# Fitting a nanobody to a YezG family immunity protein

This site on a YezG family immunity protein from Paenibacillus posed a mixed chemical problem: nonpolar patches lay among exposed backbone groups and side chains of both charges. A binder had to cover the greasy surface without leaving nearby polar groups short of partners.

Target sequence: MPRGKTEELYQLIGNKLIGIIPDEWREIYLYAEILPSSRIIYFYFESTTKKELIYSHSIPDIYGVDELIYDRLCEELQAYFVELNKESRGASDDNWTNLTMYLDSSGKFSIDYNYDEVVYNPSEQRTIWKYKVLGLLPKEEFLQEYLDEYLKQ

Starting nanobody: QVQLVETGGGLVQAGGSLRLSCAASGRTDDIIAMAWFRQAPGTEREFVALITRYGFTLYADSVKGRFVISRDNDKNMAYLQMNSLKSEDTAIYYCGARGPGVIGDPEDPEGIAYWGQGTQVTVSS

Backbone model:
Amino acid sequence: MPRGKTEELYQLIGNKLIGIIPDEWREIYLYAEILPSSRIIYFYFESTTKKELIYSHSIPDIYGVDELIYDRLCEELQAYFVELNKESRGASDDNWTNLTMYLDSSGKFSIDYNYDEVVYNPSEQRTIWKYKVLGLLPKEEFLQEYLDEYLKQ
Amino acid sequence: QVQLVETGGGLVQAGGSLRLSCAASGRTDDIIAMAWFRQAPGTEREFVALITRYGFTLYADSVKGRFVISRDNDKNMAYLQMNSLKSEDTAIYYCGARGPGVIGDPEDPEGIAYWGQGTQVTVSS
Repeated sequence: MPRGKTEELYQLIGNKLIGIIPDEWREIYLYAEILPSSRIIYFYFESTTKKELIYSHSIPDIYGVDELIYDRLCEELQAYFVELNKESRGASDDNWTNLTMYLDSSGKFSIDYNYDEVVYNPSEQRTIWKYKVLGLLPKEEFLQEYLDEYLKQ
Repeated sequence: QVQLVETGGGLVQAGGSLRLSCAASGRTDDIIAMAWFRQAPGTEREFVALITRYGFTLYADSVKGRFVISRDNDKNMAYLQMNSLKSEDTAIYYCGARGPGVIGDPEDPEGIAYWGQGTQVTVSS
């Protein structure tokens, strides 16, 4: 498998994230899920100016940027992860179903690939991911029930 | 407001090197990233390189491996070290600054909030 294409995609992803975030940031925590029937990309970033973690899809509301431009940039970011998934396909047809990407402000990054079947609905998955990756507890009772059920396993 | 002033342009032979500097003054806290763009006669302004406050860098494919962008935050300076210069690198080079509250591809000049006046680089064959 040519590593040049994969490294190129990592660069393109980083470039896109710089374009999507209208703020200074120290760390980005990104979730990507690529399945035959669905694609889900979101991230949180540590804003250095607001001194808090910000959910990617809150960017239009928080910063007052054009939602149509934001959506286009997100679709382009998603396309890079679809291509990364295609480049990652193994000889035995196995492939990751989701990943967590960590990117710091210096450009250092790491990726945790997950090959397990995705069995949770999107709200449940995001609630679990936020707990595991960010240490955040849900505020809404129905989301707390998702986390409680996960933790019993 | 932010003012950007480029220096370091000039005439250089192919294969040679030049170092461009960009001095930022004014409300420099508004600068998220500093960038270099260039424009040859009869063309649109094209992206060269970008560096964020914390050192994250991007390069156009045409300069990758030959050009190095850097910055000195204490002096509010950005630098472009241009090595292995080719005649195709001949252009007016502009320093640009990307401000907060704007989204868009970093290669798109429309995302640049502040521009310098430019400095000419001419690469003779």

All structures and outcomes here were computed, with nothing measured in the laboratory. Numbering is sequential along each chain, without an antibody scheme. Each step mutated the baseline, the best nanobody up to that point.

## Step 1: Phe56Tyr and Arg98His

The calculation strongly disfavored this pair and could not place the variant reliably. In CDR2, Phe56 had rested against the target's Gly14, Ile18, Trp25, Leu103 and Gly107, while Arg98 in CDR3 had grazed Ile18 and Gly19. Tyrosine added a hydroxyl in nonpolar surroundings, and histidine gave up reach and most of the charge. Either could have been responsible.

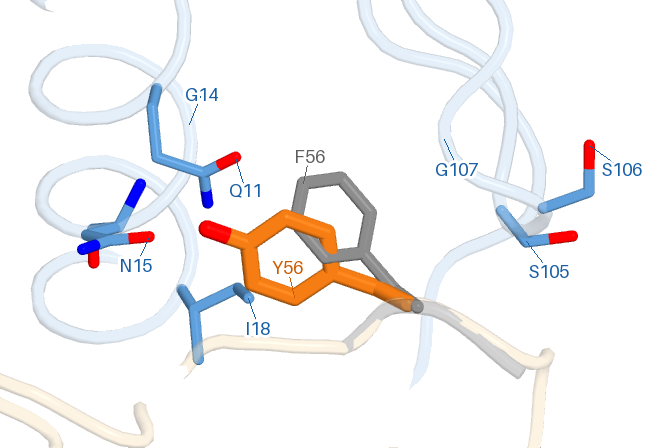
Phe56Tyr laid onto the baseline pose near target Gly14, Asn15 and Ile18, with the old side chain gray, the new one orange and target residues blue. Throughout, dashed lines are the polar contacts of just the one model drawn; a bond that most other predictions lack is treated as absent in the text.

## Step 2: Phe56Met and Gly111Phe

These mutations were favored and became the baseline. Flexible Met56 kept the ring's contacts except target Leu103, and Phe111 in CDR3 covered target Gly19, whose lack of a side chain leaves room for a ring. Binder Pro106 left target Asn15, but Thr52 reached target Ile18, and Arg98 now hydrogen-bonded to the backbone of Ile18 and Ile21. The predicted gain may have come from this wider resettling.

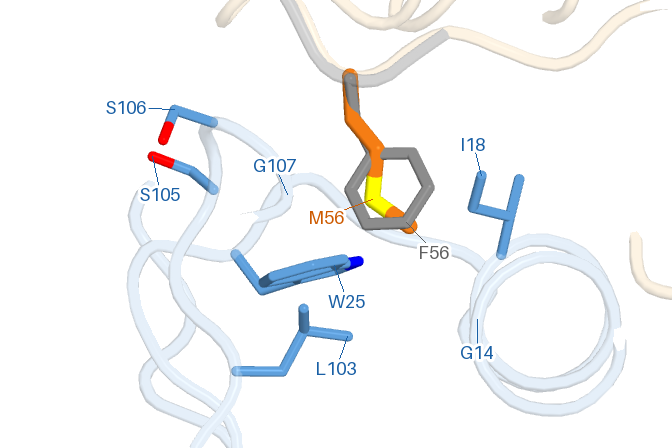
Phe56Met beside target Gly14, Ile18, Trp25 and Leu103.

## Step 3: Ile32Arg and Pro100Ala

The calculation came down heavily against this variant. Ile32 in CDR1 had lain against target Asp23 and Glu24. Arg32 left Glu24 and hydrogen-bonded to the backbone of Ile18, Ile21 and Asp23, while binder Arg98 lost its bonds to that stretch, suggesting that the arginines competed. In CDR3, Ala100 also lost proline's faint contact with target Pro22.

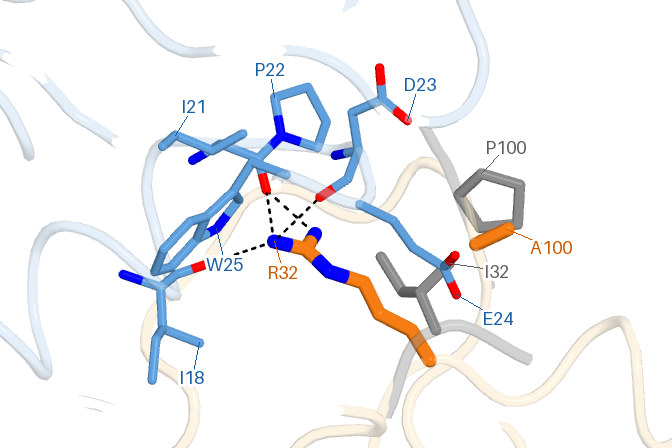
Ile32Arg and Pro100Ala near target Ile18, Ile21, Pro22 and Asp23.

## Step 4: Arg53Ile, Leu58Gly, Arg98Lys and Asp105Gly

This set was strongly disfavored, and no dependable complex emerged. It removed the side chains that paired Arg53 with target Glu24, laid Leu58 against Asn15 and Ile18, and bridged Asp105 to Lys16 and Arg72. Lys98 preserved the charge but lacked arginine's broad array of hydrogen-bond donors. No single loss could be blamed.

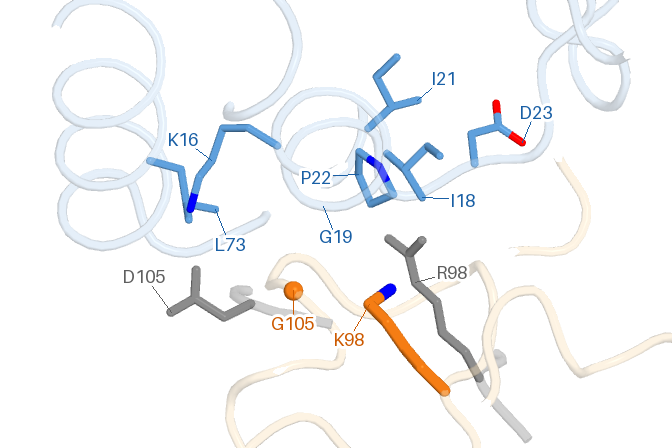
Asp105Gly and Arg98Lys near target Lys16, Ile18 and Ile21.

## Step 5: Ile31Leu and Asp105Glu

Conservative as they were, these mutations were disfavored. Leu31 lost a marginal CDR1 contact with target Glu24, and binder Tyr54 shifted from Thr48 to Glu24. Like aspartate, Glu105 formed salt bridges with target Lys16 and Arg72 while sitting near the negative Glu76. The contacts offered no clear explanation.

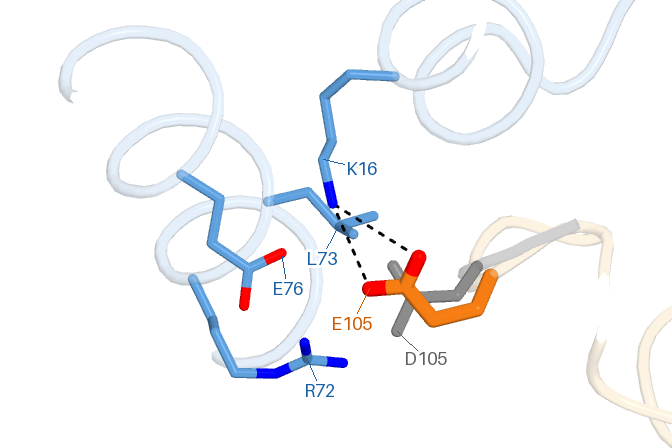
Asp105Glu among target Lys16, Arg72 and Glu76.

## Step 6: Ile32Leu and Tyr54Gly

The calculation favored this pair, which was carried forward. Leu32 kept the contacts with target Asp23 and Glu24. Gly54 gave up tyrosine's packing against Thr48 and Ser105, merely skimming Ser105 and Ser106. Binder Arg53 kept its salt bridge but lost its packing against Glu24, and Thr57 gained a backbone hydrogen bond to target Gln11. Removing the ring may have let CDR2 settle differently, although leucine's share was unknown.

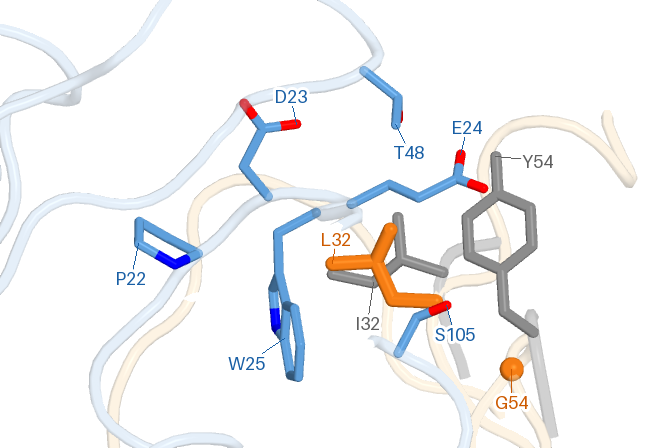
Ile32Leu and Tyr54Gly near target Asp23, Glu24, Thr48 and Ser105.

## Step 7: Ile103Leu and Gly104Pro

These CDR3 mutations were sharply disfavored, leaving the binding mode unresolved. Ile103 had nestled among target Ile20, Pro22, Val65, Ile69, Tyr70 and Leu73, and Gly104 had formed a backbone hydrogen bond with Gly19. Proline has no amide hydrogen and restricts the backbone, so it plausibly disrupted this arrangement. Leucine's different branching might also have fitted poorly.

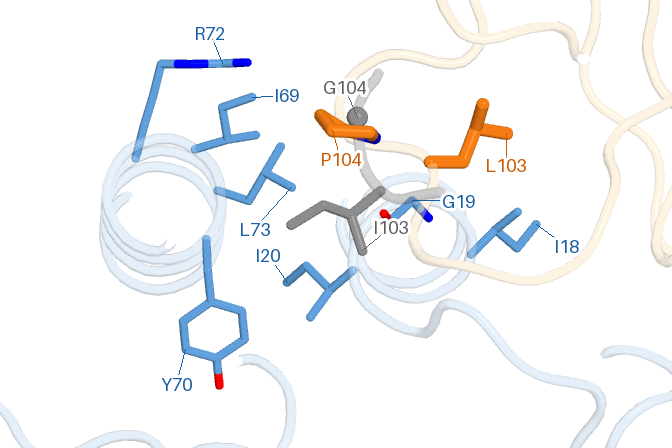
Ile103Leu and Gly104Pro laid onto the baseline pose near target Gly19, Ile20, Tyr70 and Leu73.

## Step 8: Met56Tyr and Phe111Ile

The calculation was indifferent, so the baseline stayed. Tyr56 lost methionine's contact with target Trp25 but hydrogen-bonded to Gln11, Asn15 and Ser105. Ile111 no longer reached Gly19, and binder Thr57 lost its bond to Gln11. Gains and losses may have cancelled. Since tyrosine could be accommodated here, Arg98His became the likelier culprit in step 1.

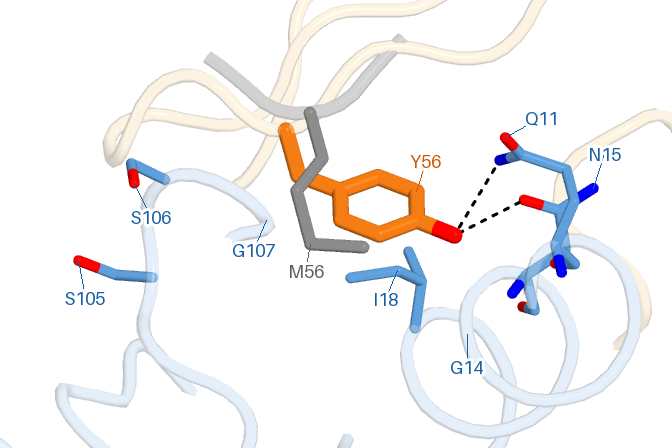
Met56Tyr beside target Gln11, Asn15, Ile18 and Ser105.

## Step 9: Pro106Asp and Phe111Leu

This pair was heavily disfavored and yielded no trustworthy model of the complex. Both original rings had lain against target Gly19. Because step 8 had tolerated a smaller residue at binder position 111, suspicion fell on Asp106, which would loosen CDR3 and bring a charge to a nonpolar patch.

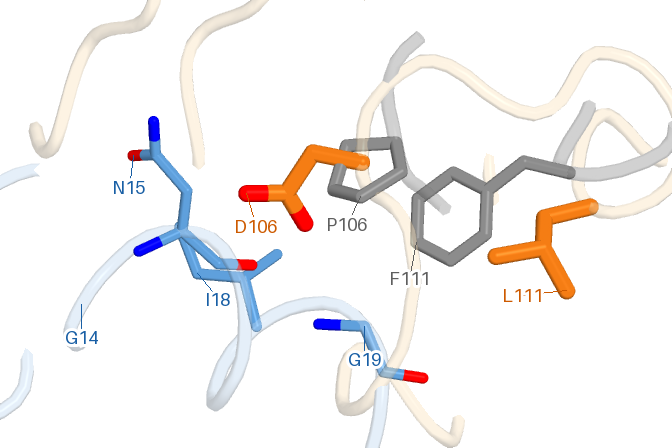
Phe111Leu and Pro106Asp laid onto the baseline pose near target Ile18 and Gly19.

## Step 10: Arg53Gly and Pro100Lys

Neither favored nor disfavored, this variant was set aside. Gly53 forfeited the salt bridge to target Glu24, and Lys100 only brushed Pro22 and Thr49. Binder Leu32 gained contact with Pro22 as Thr57 lost its bond to Gln11. The salt bridge appeared dispensable, unless lysine compensated for it.

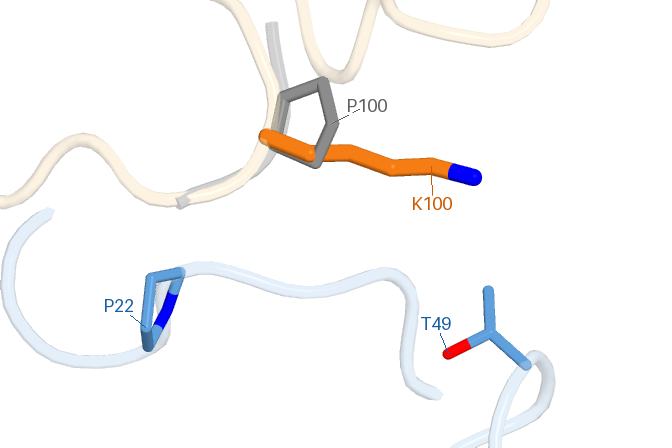
Pro100Lys near target Pro22 and Thr49.

## Step 11: Gly54Thr, Thr57Tyr, Pro100Leu and Gly104Ala

The calculation found little difference, and the baseline stood. Thr54 hydrogen-bonded to the backbone of target Ser105, whereas Tyr57 lost the bond to Gln11. Leu100 stayed peripheral, near target Pro22 and Thr49. Ala104 preserved the backbone bond to Gly19, suggesting that a small side chain could fit if the amide hydrogen remained.

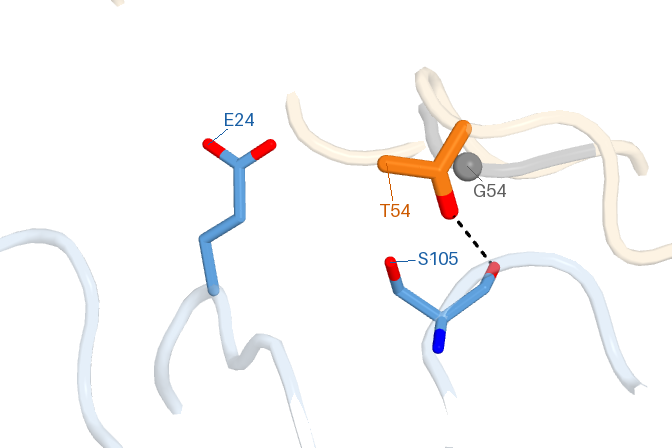
Gly54Thr near target Glu24 and Ser105.

## Step 12: Leu32Asn, Gly54Thr, Thr57Leu and Arg98Met

This combination was strongly disfavored, with no credible docking. Step 11 had tolerated Thr54 and a replacement for Thr57. That pointed toward Asn32, which made the contact with target Asp23 and Glu24 polar, or Met98, whose side chain could not donate hydrogen bonds to Ile18 and Ile21.

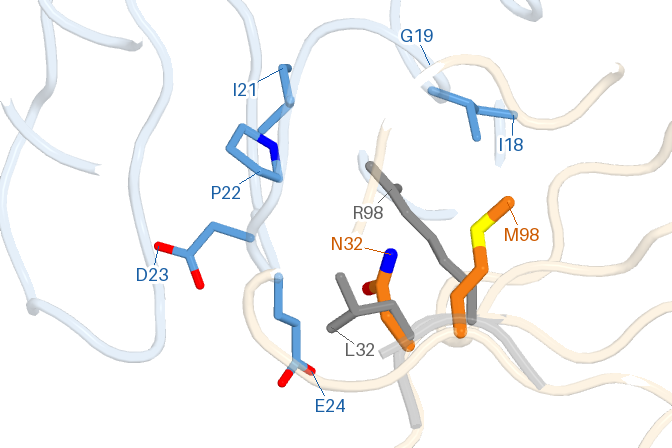
Leu32Asn and Arg98Met laid onto the baseline pose near target Ile18, Ile21, Asp23 and Glu24.

## Step 13: Leu58Phe, Val102Leu, Ile103Arg and Phe111Ser

The calculation strongly disfavored these mutations and left the nanobody's position uncertain. Arg103 would put a charge into the hydrophobic pocket around target Ile20 and Tyr70, probably the greatest cost. However, Ser111 also removed the ring over Gly19, and Phe58 and Leu102 added bulk beside Asn15 and Pro22, respectively.

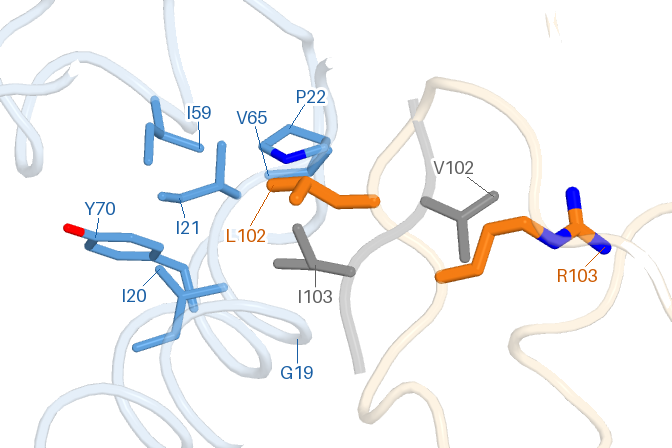
Ile103Arg and Val102Leu laid onto the baseline pose near target Ile20, Pro22, Val65 and Tyr70.

## Step 14: Pro100Lys, Glu107Asn, Asp108Ser and Ala113Ser

This CDR3 set was favored and became the baseline. Lys100 lightly touched target Pro22 and Thr49, and the other mutated positions made no lasting contact before or after. Elsewhere, binder Arg53 regained its packing against Glu24, and Phe111 extended to Ile18. Direct contacts explained little, but a more positive loop may have suited this acidic target, or the loop's shape may have changed.

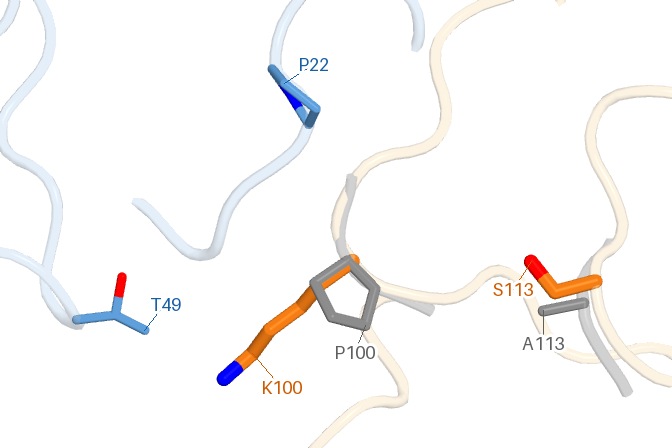
Pro100Lys and Ala113Ser, shown with target Pro22 and Thr49.

## Step 15: Arg53Tyr and Pro106Ala

The calculation showed no real preference, so neither mutation was kept. Tyr53 still leaned on target Glu24, without a salt bridge. Ala106 exchanged proline's packing against Ile18 and Gly19 for glancing contacts with Asn15 and Ile18. Its tolerance suggested that any harm from Asp106 in step 9 owed more to charge than to losing the ring.

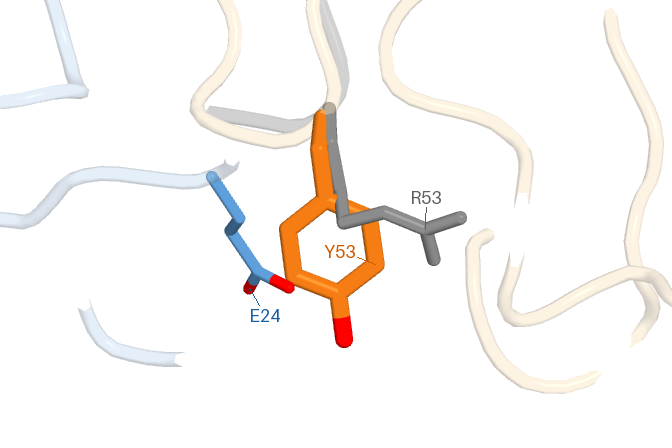
Arg53Tyr beside target Glu24.

## What the predictions favor at this site

The best design came from step 14 and combined Ile32Leu, Tyr54Gly, Phe56Met, Pro100Lys, Glu107Asn, Asp108Ser, Gly111Phe and Ala113Ser. It was strongly favored over the start, with a confidently predicted interface.

Final nanobody: QVQLVETGGGLVQAGGSLRLSCAASGRTDDILAMAWFRQAPGTEREFVALITRGGMTLYADSVKGRFVISRDNDKNMAYLQMNSLKSEDTAIYYCGARGKGVIGDPNSPEFISYWGQGTQVTVSS

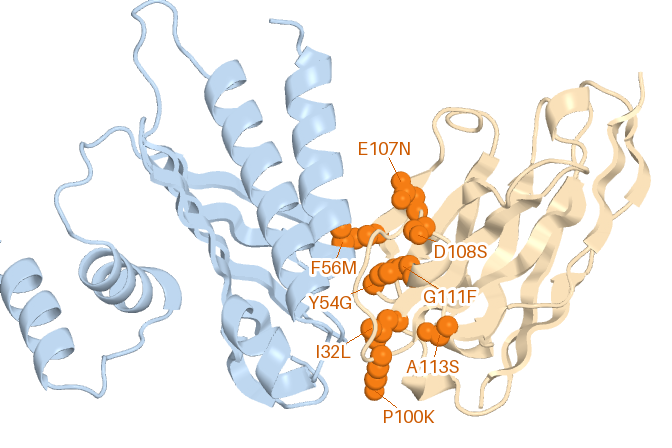
The final complex, with the target pale blue, the binder pale orange and side chains that differ from the start as orange spheres.

The predictions favor a CDR3 that seats Ile103 in the target's hydrophobic pocket and forms backbone bonds from Gly101 and Gly104 to target Pro22 and Gly19. They also favor Arg98 addressing the backbone of Ile18 and Ile21, and Asp105 facing Lys16 and Arg72. Every variant replacing Arg98 or Ile103 fared much worse, though always with accompanying mutations.

Around this core, the favored binder has nonpolar side chains: Leu32 against the Pro22–Glu24 loop, Met56 by Ile18 and Trp25, and Pro106 and Phe111 over Ile18 and Gly19. Binder positions 53, 54, 57 and 100 appear more permissive, and fewer acids in outer CDR3 may help. The predictions argue against a competing arginine at 32, proline at 104, and charges at 103 or 106.